# Minibinder design against a DUF4145 domain-containing protein

The target is a DUF4145 domain-containing protein from Micrococcaceae.

Target sequence: MTRHGDATSNGLTLPSTSSIKIEAAFKCDNCRRLSIGSTIGIERDMTGAANSPNWWDARPITWTPHVIGGKEFADVPEHIASAADEAYKCRSINALRGSILLARGVVEATAKERGIDKGMLHAKIEALHAQGDIRGFTRDAAHELRFLGNDMAHGDFINDVDNDDADAVLDVMTEILSEVYQGPARVNRMKAKRQAKE

Starting binder sequence: MEALIARGESLLRRGRFSAAELNEFRRRLLKAYGRFLRSQRAAAAAGEDTAAVRRERDRMQRLFGLAFALSKRLRAMQ

Folding the sequences together gives this model.
């Protein structure tokens, strides 16, 4: 994102603070479309700092319109890849709880596709490991994803999740898909190439 | 990662802690795992298997061990 024009403020002070909402136009470096980035600052920031790229880089930015970004999962069955892509799309619009719950669903669907369709998620994660689909580190990380998702499933939204929580959950989901599907597919292609040469 | 290991060891030494304290430890552990994956992938791409890379793996293994021990302890308190 490259800034396009000077930052502005609507002049309204946020309730119970001296903070103001500061907005600026940005251009996407890929698609060249304009977006509005907004953040919270103070009146003094409008005298120069808000026109500096470094100032914007150091703070959280809310985008209008939101950029929706998914992720492609080669070698993963389509119905699972679609759900994993949707988890990333949720993340891209800051639907953090949705992203986490979808990632949990991806793990469930992966177990089912691997022939593990009974039991609770705990048992499914252990079975994936026992049959060699995932490594011990990945099994352990999957249980931490399970614990975080359990809190949300019980309606405990008082303990808000943050961006790093969602990103970590998506990292675990992606590692599972890599070990179950993408790694073996890559090995099989290498074997096929070597055998064709012979 | 050292600070989180120290926190987990401190909770275990106390012998009594809340589910909320364990949940906070687990959330921090999951974030550390995300950073760990990125670091290990970068090392693998560079062909590195240094002592520092192996220590990072050992520390991550220690963190998962602490999560297991704390979970077992909390279950025993109930």
């Amino acid at each position: 994102m490259t800034r396009h024009g000077d930052a502005t403020s609507n002049g309204l002070t946020l309730p119970s603070t001296s903070s103001i909402k500061i907005e600026a136009a940005f251009k996407c470096d890929n698609c060249r479309r304009l977006s509005i980035g907004s953040t919270i600052g103070i009146e003094r920031d409008m005298t120069g700092a808000a026109n500096s790229p470094n100032w914007w880089d150091a703070r959280p930015i809310t985008w209008t319109p939101h950029v929706i970004g998914g992720k492609e999962f080669a070698d993963v069955p389509e119905h699972i890849a679609s759900a994993a892509d949707e988890a990333y799309k949720c993340r891209s619009i800051n639907a953090l709880r949705g992203s986490i719950l979808l990632a949990r669903g991806v793990v469930e669907a992966t177990a089912k596709e691997r022939g593990i369709d009974k039991g609770m998620l705990h048992a499914k994660i252990e079975a994936l490991h026992a049959q060699g689909d995932i490594r011990g580190f990945t099994r352990d990380a999957a249980h931490e994803l399970r614990f975080l998702g359990n809190d949300m499933a019980h309606g405990d939204f008082i303990n808000d999740v943050d961006n790093d929580d969602a990103d970590a959950v998506l990292d675990v989901m992606t590692e599972i898909l890599s070990e179950v599907y993408q790694g073996p597919a890559r090995v099989n292609r290498m074997k096929a190439k070597r055998q064709a040469k012979e | 990662m050292e600070a989180l290991i120290a926190r987990g060891e401190s909770l275990l030494r106390r012998g009594r802690f809340s589910a909320a304290e364990l949940n906070e430890f687990r959330r921090r552990l999951l974030k550390a795992y995300g950073r760990f994956l990125r670091s290990q992938r970068a090392a693998a791409a560079a062909g590195e298997d240094t002592a520092a890379v192996r220590r990072e793996r050992d520390r991550m293994q220690r963190l998962f061990g602490l999560a297991f021990a704390l979970s077992k302890r909390l279950r025993a308190m109930q």

Every structure and outcome here reflects how a prediction model sees the interface, and none is a laboratory measurement.

## 1. R26K

Binder Arg26, in helix 2, packs against target Glu144 and Phe147 and forms a salt bridge with Glu144. Replacing it with lysine is predicted to be harmful, so the starting design remains the running best. The model cannot place this candidate reliably. Since the charge is preserved, arginine's broad, flat guanidinium group may be what matters.

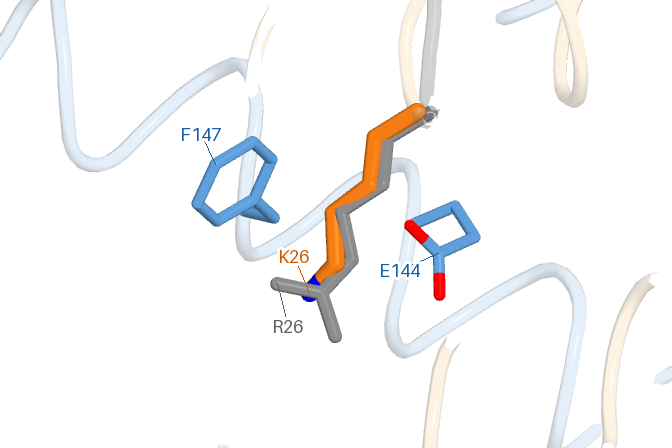
R26K beside target Glu144 and Phe147, with the old side chain in gray, the new one in orange and target residues in blue. In every panel, a dashed line is a polar contact in that particular model; the discussion ignores those that don't recur across predictions.

## 2. G34S

Binder Gly34, also in helix 2, only grazes target Asp171. The calculation strongly favors serine, and this candidate becomes the running best. Ser34 packs against target Ala168 and Asp171 and hydrogen-bonds to Asp171, while binder Leu37 loses contact with that aspartate. The small hydroxyl side chain probably fills a gap and gives the carboxylate a partner.

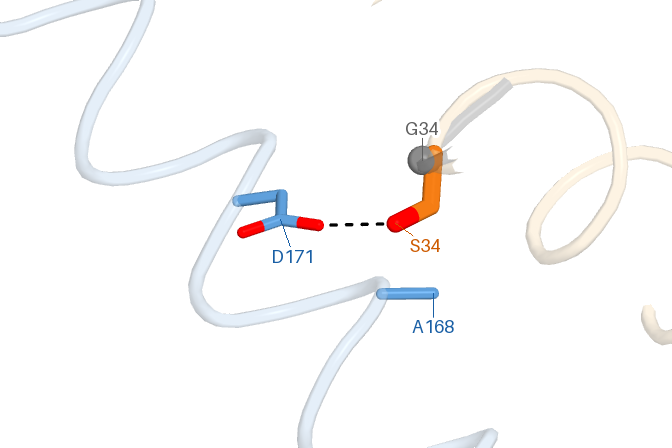
G34S with target Ala168 and Asp171.

## 3. L22M, K31R, S34G

In the binder's helix 2, Leu22 has no stable target contact, Lys31 forms salt bridges with target Asp162 and Asp165 and packs against Asp164 and Asp165, and Ser34 meets Ala168 and Asp171. Together the substitutions are predicted to be very harmful. Met22 makes no lasting contact, Arg31 keeps the salt bridges, and Gly34 gives up the hydrogen bond. Given candidate 2, removing the serine is the likeliest cause.

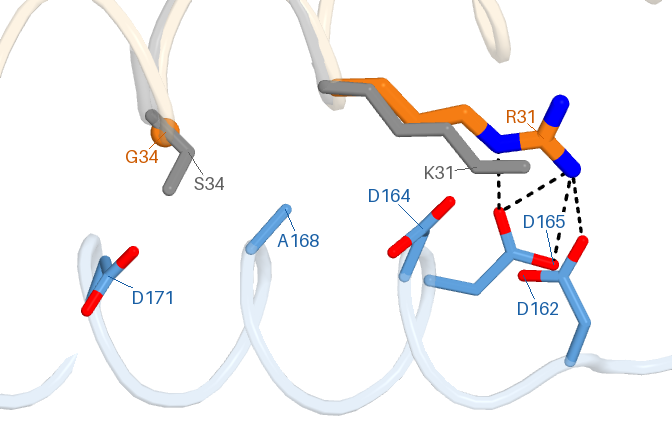
K31R and S34G with target Asp162, Asp164, Asp165, Ala168 and Asp171.

## 4. R27S

From helix 2, binder Arg27 packs against target Leu148, hydrogen-bonds to the Asp160 backbone and forms a salt bridge with Asp165. Serine is heavily disfavored by the calculation. It offers only a hydrogen bond to Asp165, and binder Leu29 and Leu30 lose their packing on target Glu144. This acidic region seems to need arginine's reach and charge.

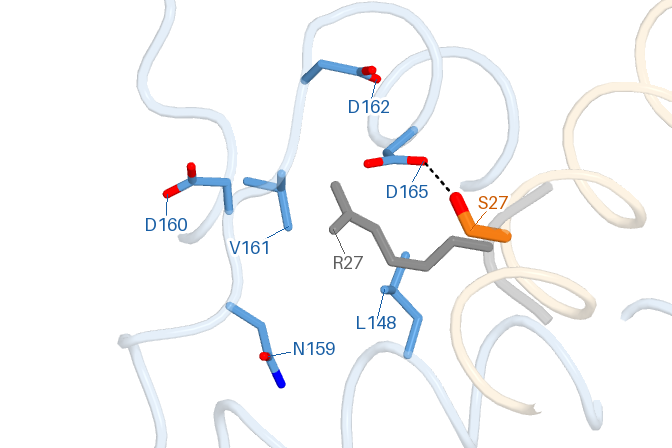
R27S with target Leu148, Asn159, Asp160, Val161, Asp162 and Asp165.

## 5. E56R, Q61E, R75E

These substitutions lie in binder helix 3, where Gln61 rests on target Phe137 and neither Glu56 nor Arg75 has a persistent target contact. The set is predicted to be harmless, but without a gain it is not kept. Glu61 still rests on Phe137, now joined by binder Arg57. Arg56 and Glu75 do not engage the target, which may explain why so little changes.

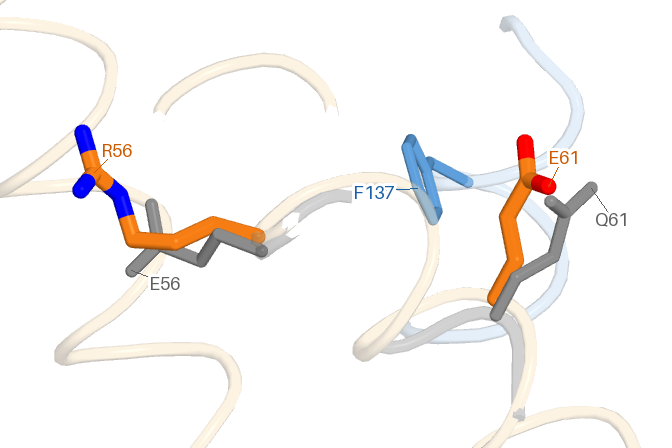
Q61E and E56R with target Phe137.

## 6. N23H, K31R, L70I

Binder Asn23, in helix 2, brushes target Asp151, Lys31 pairs with Asp162 and Asp165, and Leu70, in helix 3, has no stable target contact. The calculation disfavors this candidate. His23 packs against target Asn159, Arg31 retains the salt bridges, and Ile70 stays off the interface. Binder Arg27 trades target Leu148 and the Asp160 backbone for a salt bridge with Asp162 and packing on Asp165. That rearrangement may be costly, though no single substitution can be blamed.

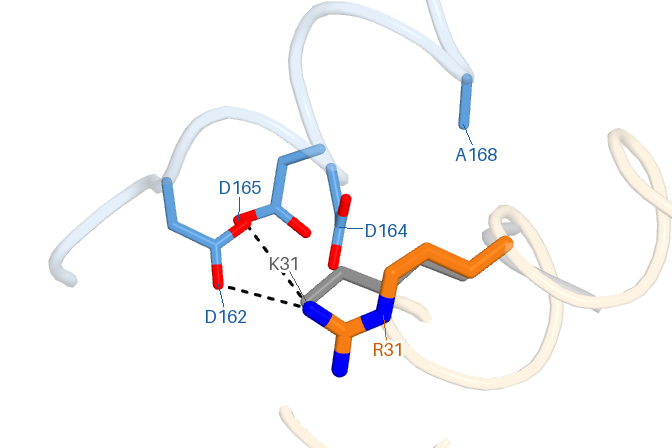
K31R with target Asp162, Asp164, Asp165 and Ala168.

## 7. K31R, Q61E, L66P

Binder Lys31 sits among target Asp162, Asp164 and Asp165, Gln61 lies on Phe137, and Leu66, in helix 3, makes no lasting target contact. The combination is predicted to be helpful, and all three substitutions enter the running best. Arg31 and Glu61 largely repeat the old contacts, and Pro66 adds none.

Elsewhere, binder Tyr33 shifts from target Val172 to Phe137, and binder Leu37 and Arg38 pack against Asp171. Binder Met60 leaves target Phe137, and binder Phe64 leaves Asp140. Proline may reshape helix 3, but its effect cannot be separated from the others.

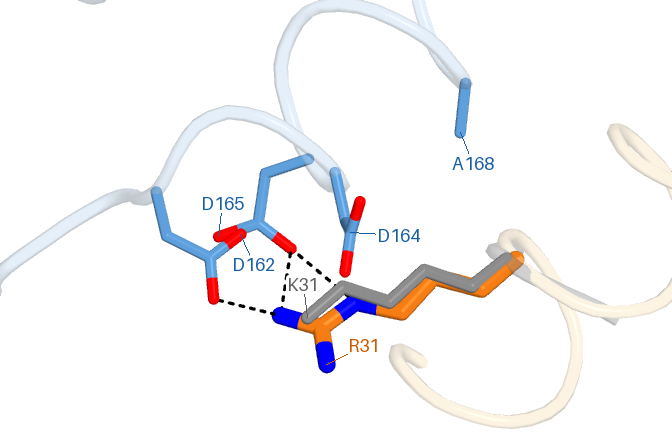
K31R with target Asp162, Asp164, Asp165 and Ala168.

## 8. L30E, E61Q, F64I

Binder Leu30, in helix 2, packs against target Glu144 and Ala168, while Glu61 and Phe64, in helix 3, lie on Phe137. This candidate is strongly disfavored by the calculation, which finds no dependable binding arrangement. Burying a carboxylate beside target Glu144 is a plausible cause, although losing the ring of binder Phe64 could also contribute.

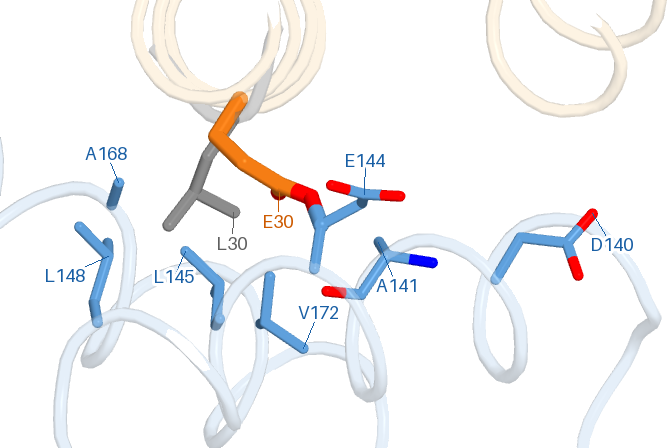
L30E with target Asp140, Ala141, Glu144, Leu145, Leu148, Ala168 and Val172.

## 9. L70I

Binder Leu70, in helix 3, has no consistent target contact. On its own, isoleucine is predicted to be harmless, and the running best is unchanged. Ile70 also stays off the interface, where a similar hydrophobic residue presumably serves equally well.

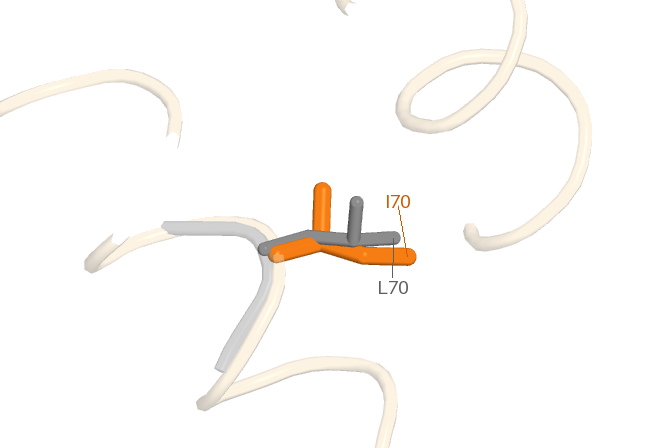
L70I, with no target residue near enough to be drawn.

## 10. F68L

Binder Phe68, in helix 3, packs across target Phe137, Asp140, Ala141 and Glu144. Leucine is predicted to be very harmful. It reaches only Asp140, while binder Tyr33 picks up target Asp140 and Glu144 and binder Glu61 loses Phe137. A smaller, nonaromatic side chain apparently cannot cover this surface, even with its neighbors adjusting.

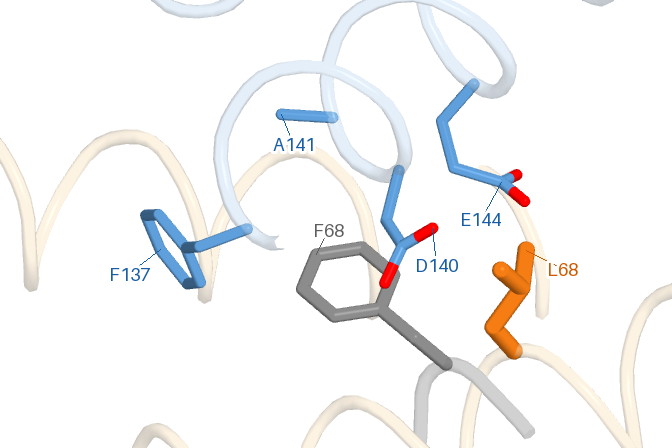
F68L with target Phe137, Asp140, Ala141 and Glu144.

## 11. S71R

Binder Ser71, in helix 3, hydrogen-bonds to target Glu144. The calculation disfavors arginine. Arg71 forms salt bridges with target Asp140 and Glu144 and packs against Glu144, but binder Phe68 loses its own contact there. The bulky side chain may displace packing that is worth more than the added charge pairs.

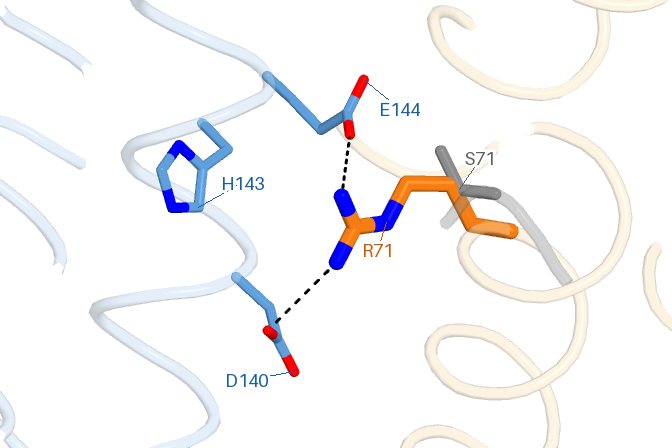
S71R with target Asp140, His143 and Glu144.

## 12. E61R

Binder Glu61 rests on target Phe137. Reversing its charge is predicted to be harmless, with no gain to carry forward. Arg61 lies on the same ring, and binder Arg38 gains a salt bridge with target Asp167. Position 61 probably contributes through its aliphatic stem more than its charge.

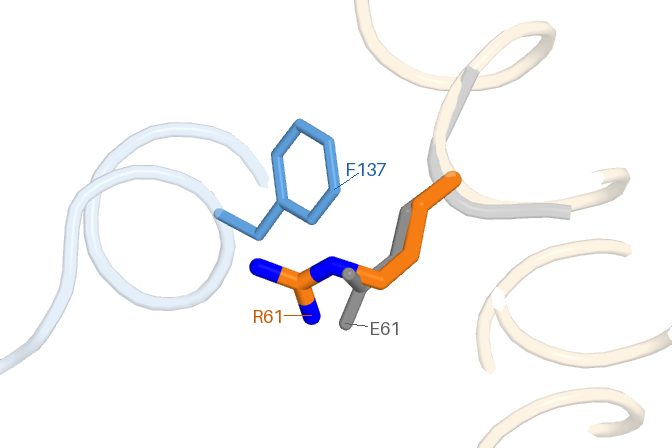
E61R with target Phe137.

## 13. R75E

In the running best, binder Arg75, in helix 3, lies close to the similarly charged target Arg146. Glutamate is favored by the calculation and is carried forward. Glu75 forms a salt bridge with Arg146, and binder Lys72 gains one with target Asp140. Turning repulsion into attraction is the likely benefit. Candidate 5 included this substitution, but in that setting position 75 did not engage the target.

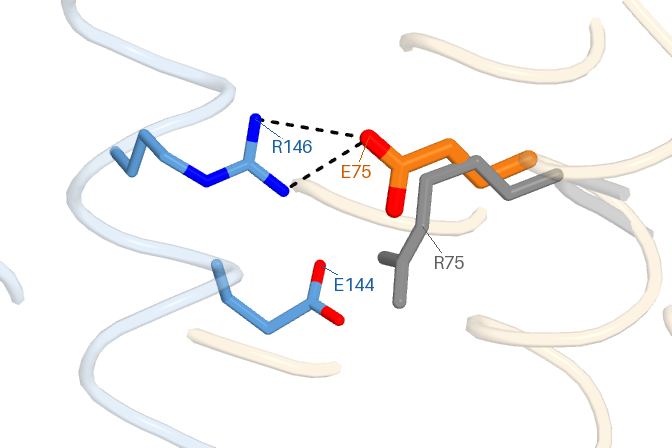
R75E with target Glu144 and Arg146.

## 14. A43L, L70I, S71G

Binder Ala43, in helix 2, and Leu70 have no stable target contacts, while Ser71 hydrogen-bonds to target Glu144. These substitutions are predicted to be harmful together. None of the new residues holds a target contact. Since L70I alone was neutral, the lost hydrogen bond or glycine's weak helix propensity may be responsible, though Leu43 cannot be excluded.

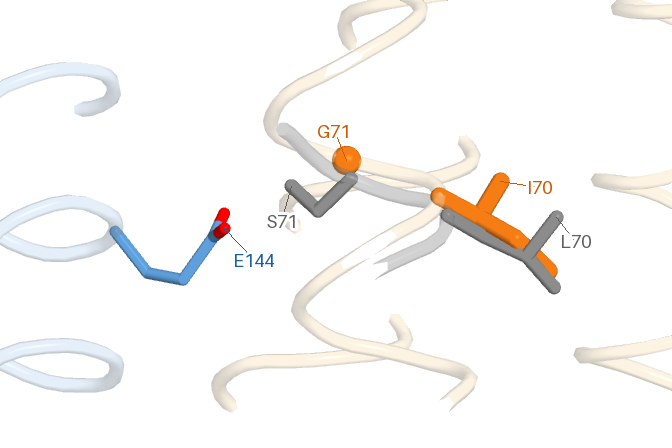
S71G and L70I with target Glu144.

## 15. R31N, F68K, E75F

Binder Arg31 pairs with target Asp162 and Asp165, Phe68 covers the surface from Phe137 to Glu144, and Glu75 pairs with Arg146. The calculation strongly disfavors this set. Asn31 only skims target Ala168, and Phe75 packs against Phe147. Lys68 forms a salt bridge with target Asp140 but sits near the positive Arg139. Losing the old salt bridges and the aromatic cover probably outweighs these new contacts.

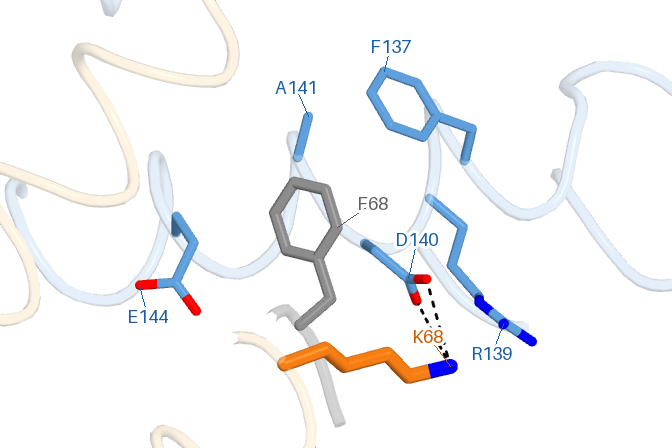
F68K with target Phe137, Arg139, Asp140, Ala141 and Glu144.

## 16. E48L

Binder Glu48 lies in a loop and has no lasting target contact. Leucine is predicted to be harmless but no better, so it is not retained. Leu48 also stays off the interface, which likely explains the result. New packing of binder Leu37 on target Val172 and binder Arg41 on target Thr174 brings no evident benefit.

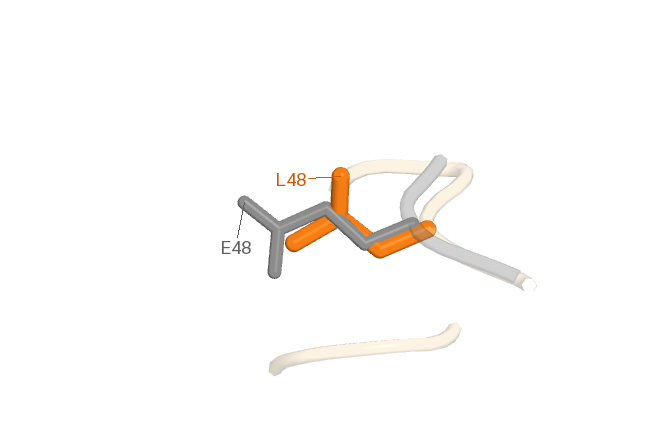
E48L, with no target residue near enough to be drawn.

## 17. L29R, R38H, E61D

In binder helix 2, Leu29 packs against target Glu144 and Arg38 forms a salt bridge with Asp171, while Glu61, in helix 3, rests on Phe137. The candidate is predicted to be very harmful. Arg29 forms a salt bridge with Glu144, His38 hydrogen-bonds to Asp171, and Asp61 hardly reaches Phe137. Binder Arg26 loses its salt bridge with target Glu144, and binder Arg27 leaves Leu148. Competition for Glu144 and the shorter side chains at 38 and 61 could all contribute.

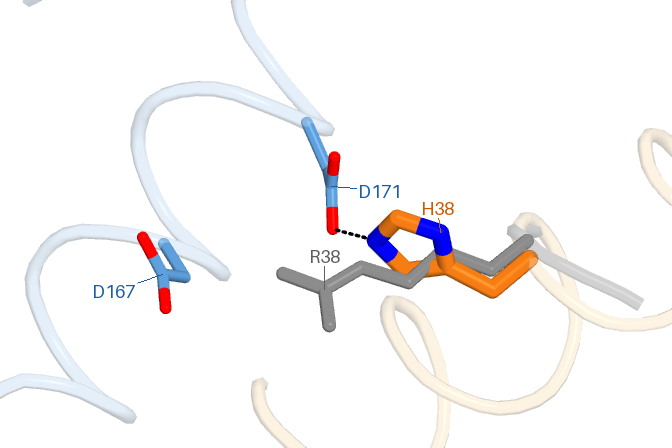
R38H with target Asp167 and Asp171.

## The final design

Candidate 13 is the best overall, carrying K31R, G34S, Q61E, L66P and R75E. The calculation strongly favors it over the start and models its interface with confidence.

Final binder sequence: MEALIARGESLLRRGRFSAAELNEFRRRLLRAYSRFLRSQRAAAAAGEDTAAVRRERDRMERLFGPAFALSKRLEAMQ

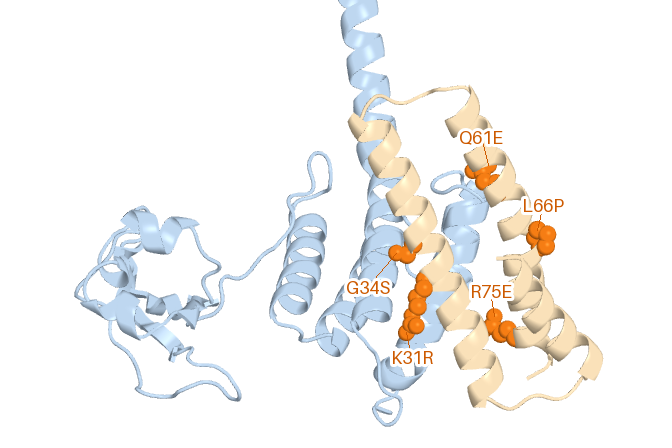
The final complex, with the target in pale blue, the binder in pale orange and side chains that differ from the start as orange spheres.

## What this target wants from a binder

The predictions favor positive side chains along binder helix 2, facing the target's acidic surface: Arg26 at Glu144, Arg27 at Asp165, arginine or lysine at position 31 beside Asp162 and Asp165, and Arg38 and Arg41 at Asp171 and Glu175. Single substitutions support arginine at 26 and 27. Between these charges, binder Leu30 supplies hydrophobic packing and Ser34 a compact hydrogen bond to target Asp171.

On binder helix 3, the predictions favor aromatic Phe68 against the surface around target Phe137, which binder Tyr33 and Phe64 also cover. They prefer a small hydrogen-bonding residue at 71 for target Glu144 and an acidic one at 75 for target Arg146. Binder position 61 accepts long side chains of either charge.

The calculations argue against shortening binder Arg26 or Arg27, putting glycine at 34, replacing the ring at 68 and, less certainly, placing an acid at 30. Added salt bridges are not favored when they come at the expense of established contacts.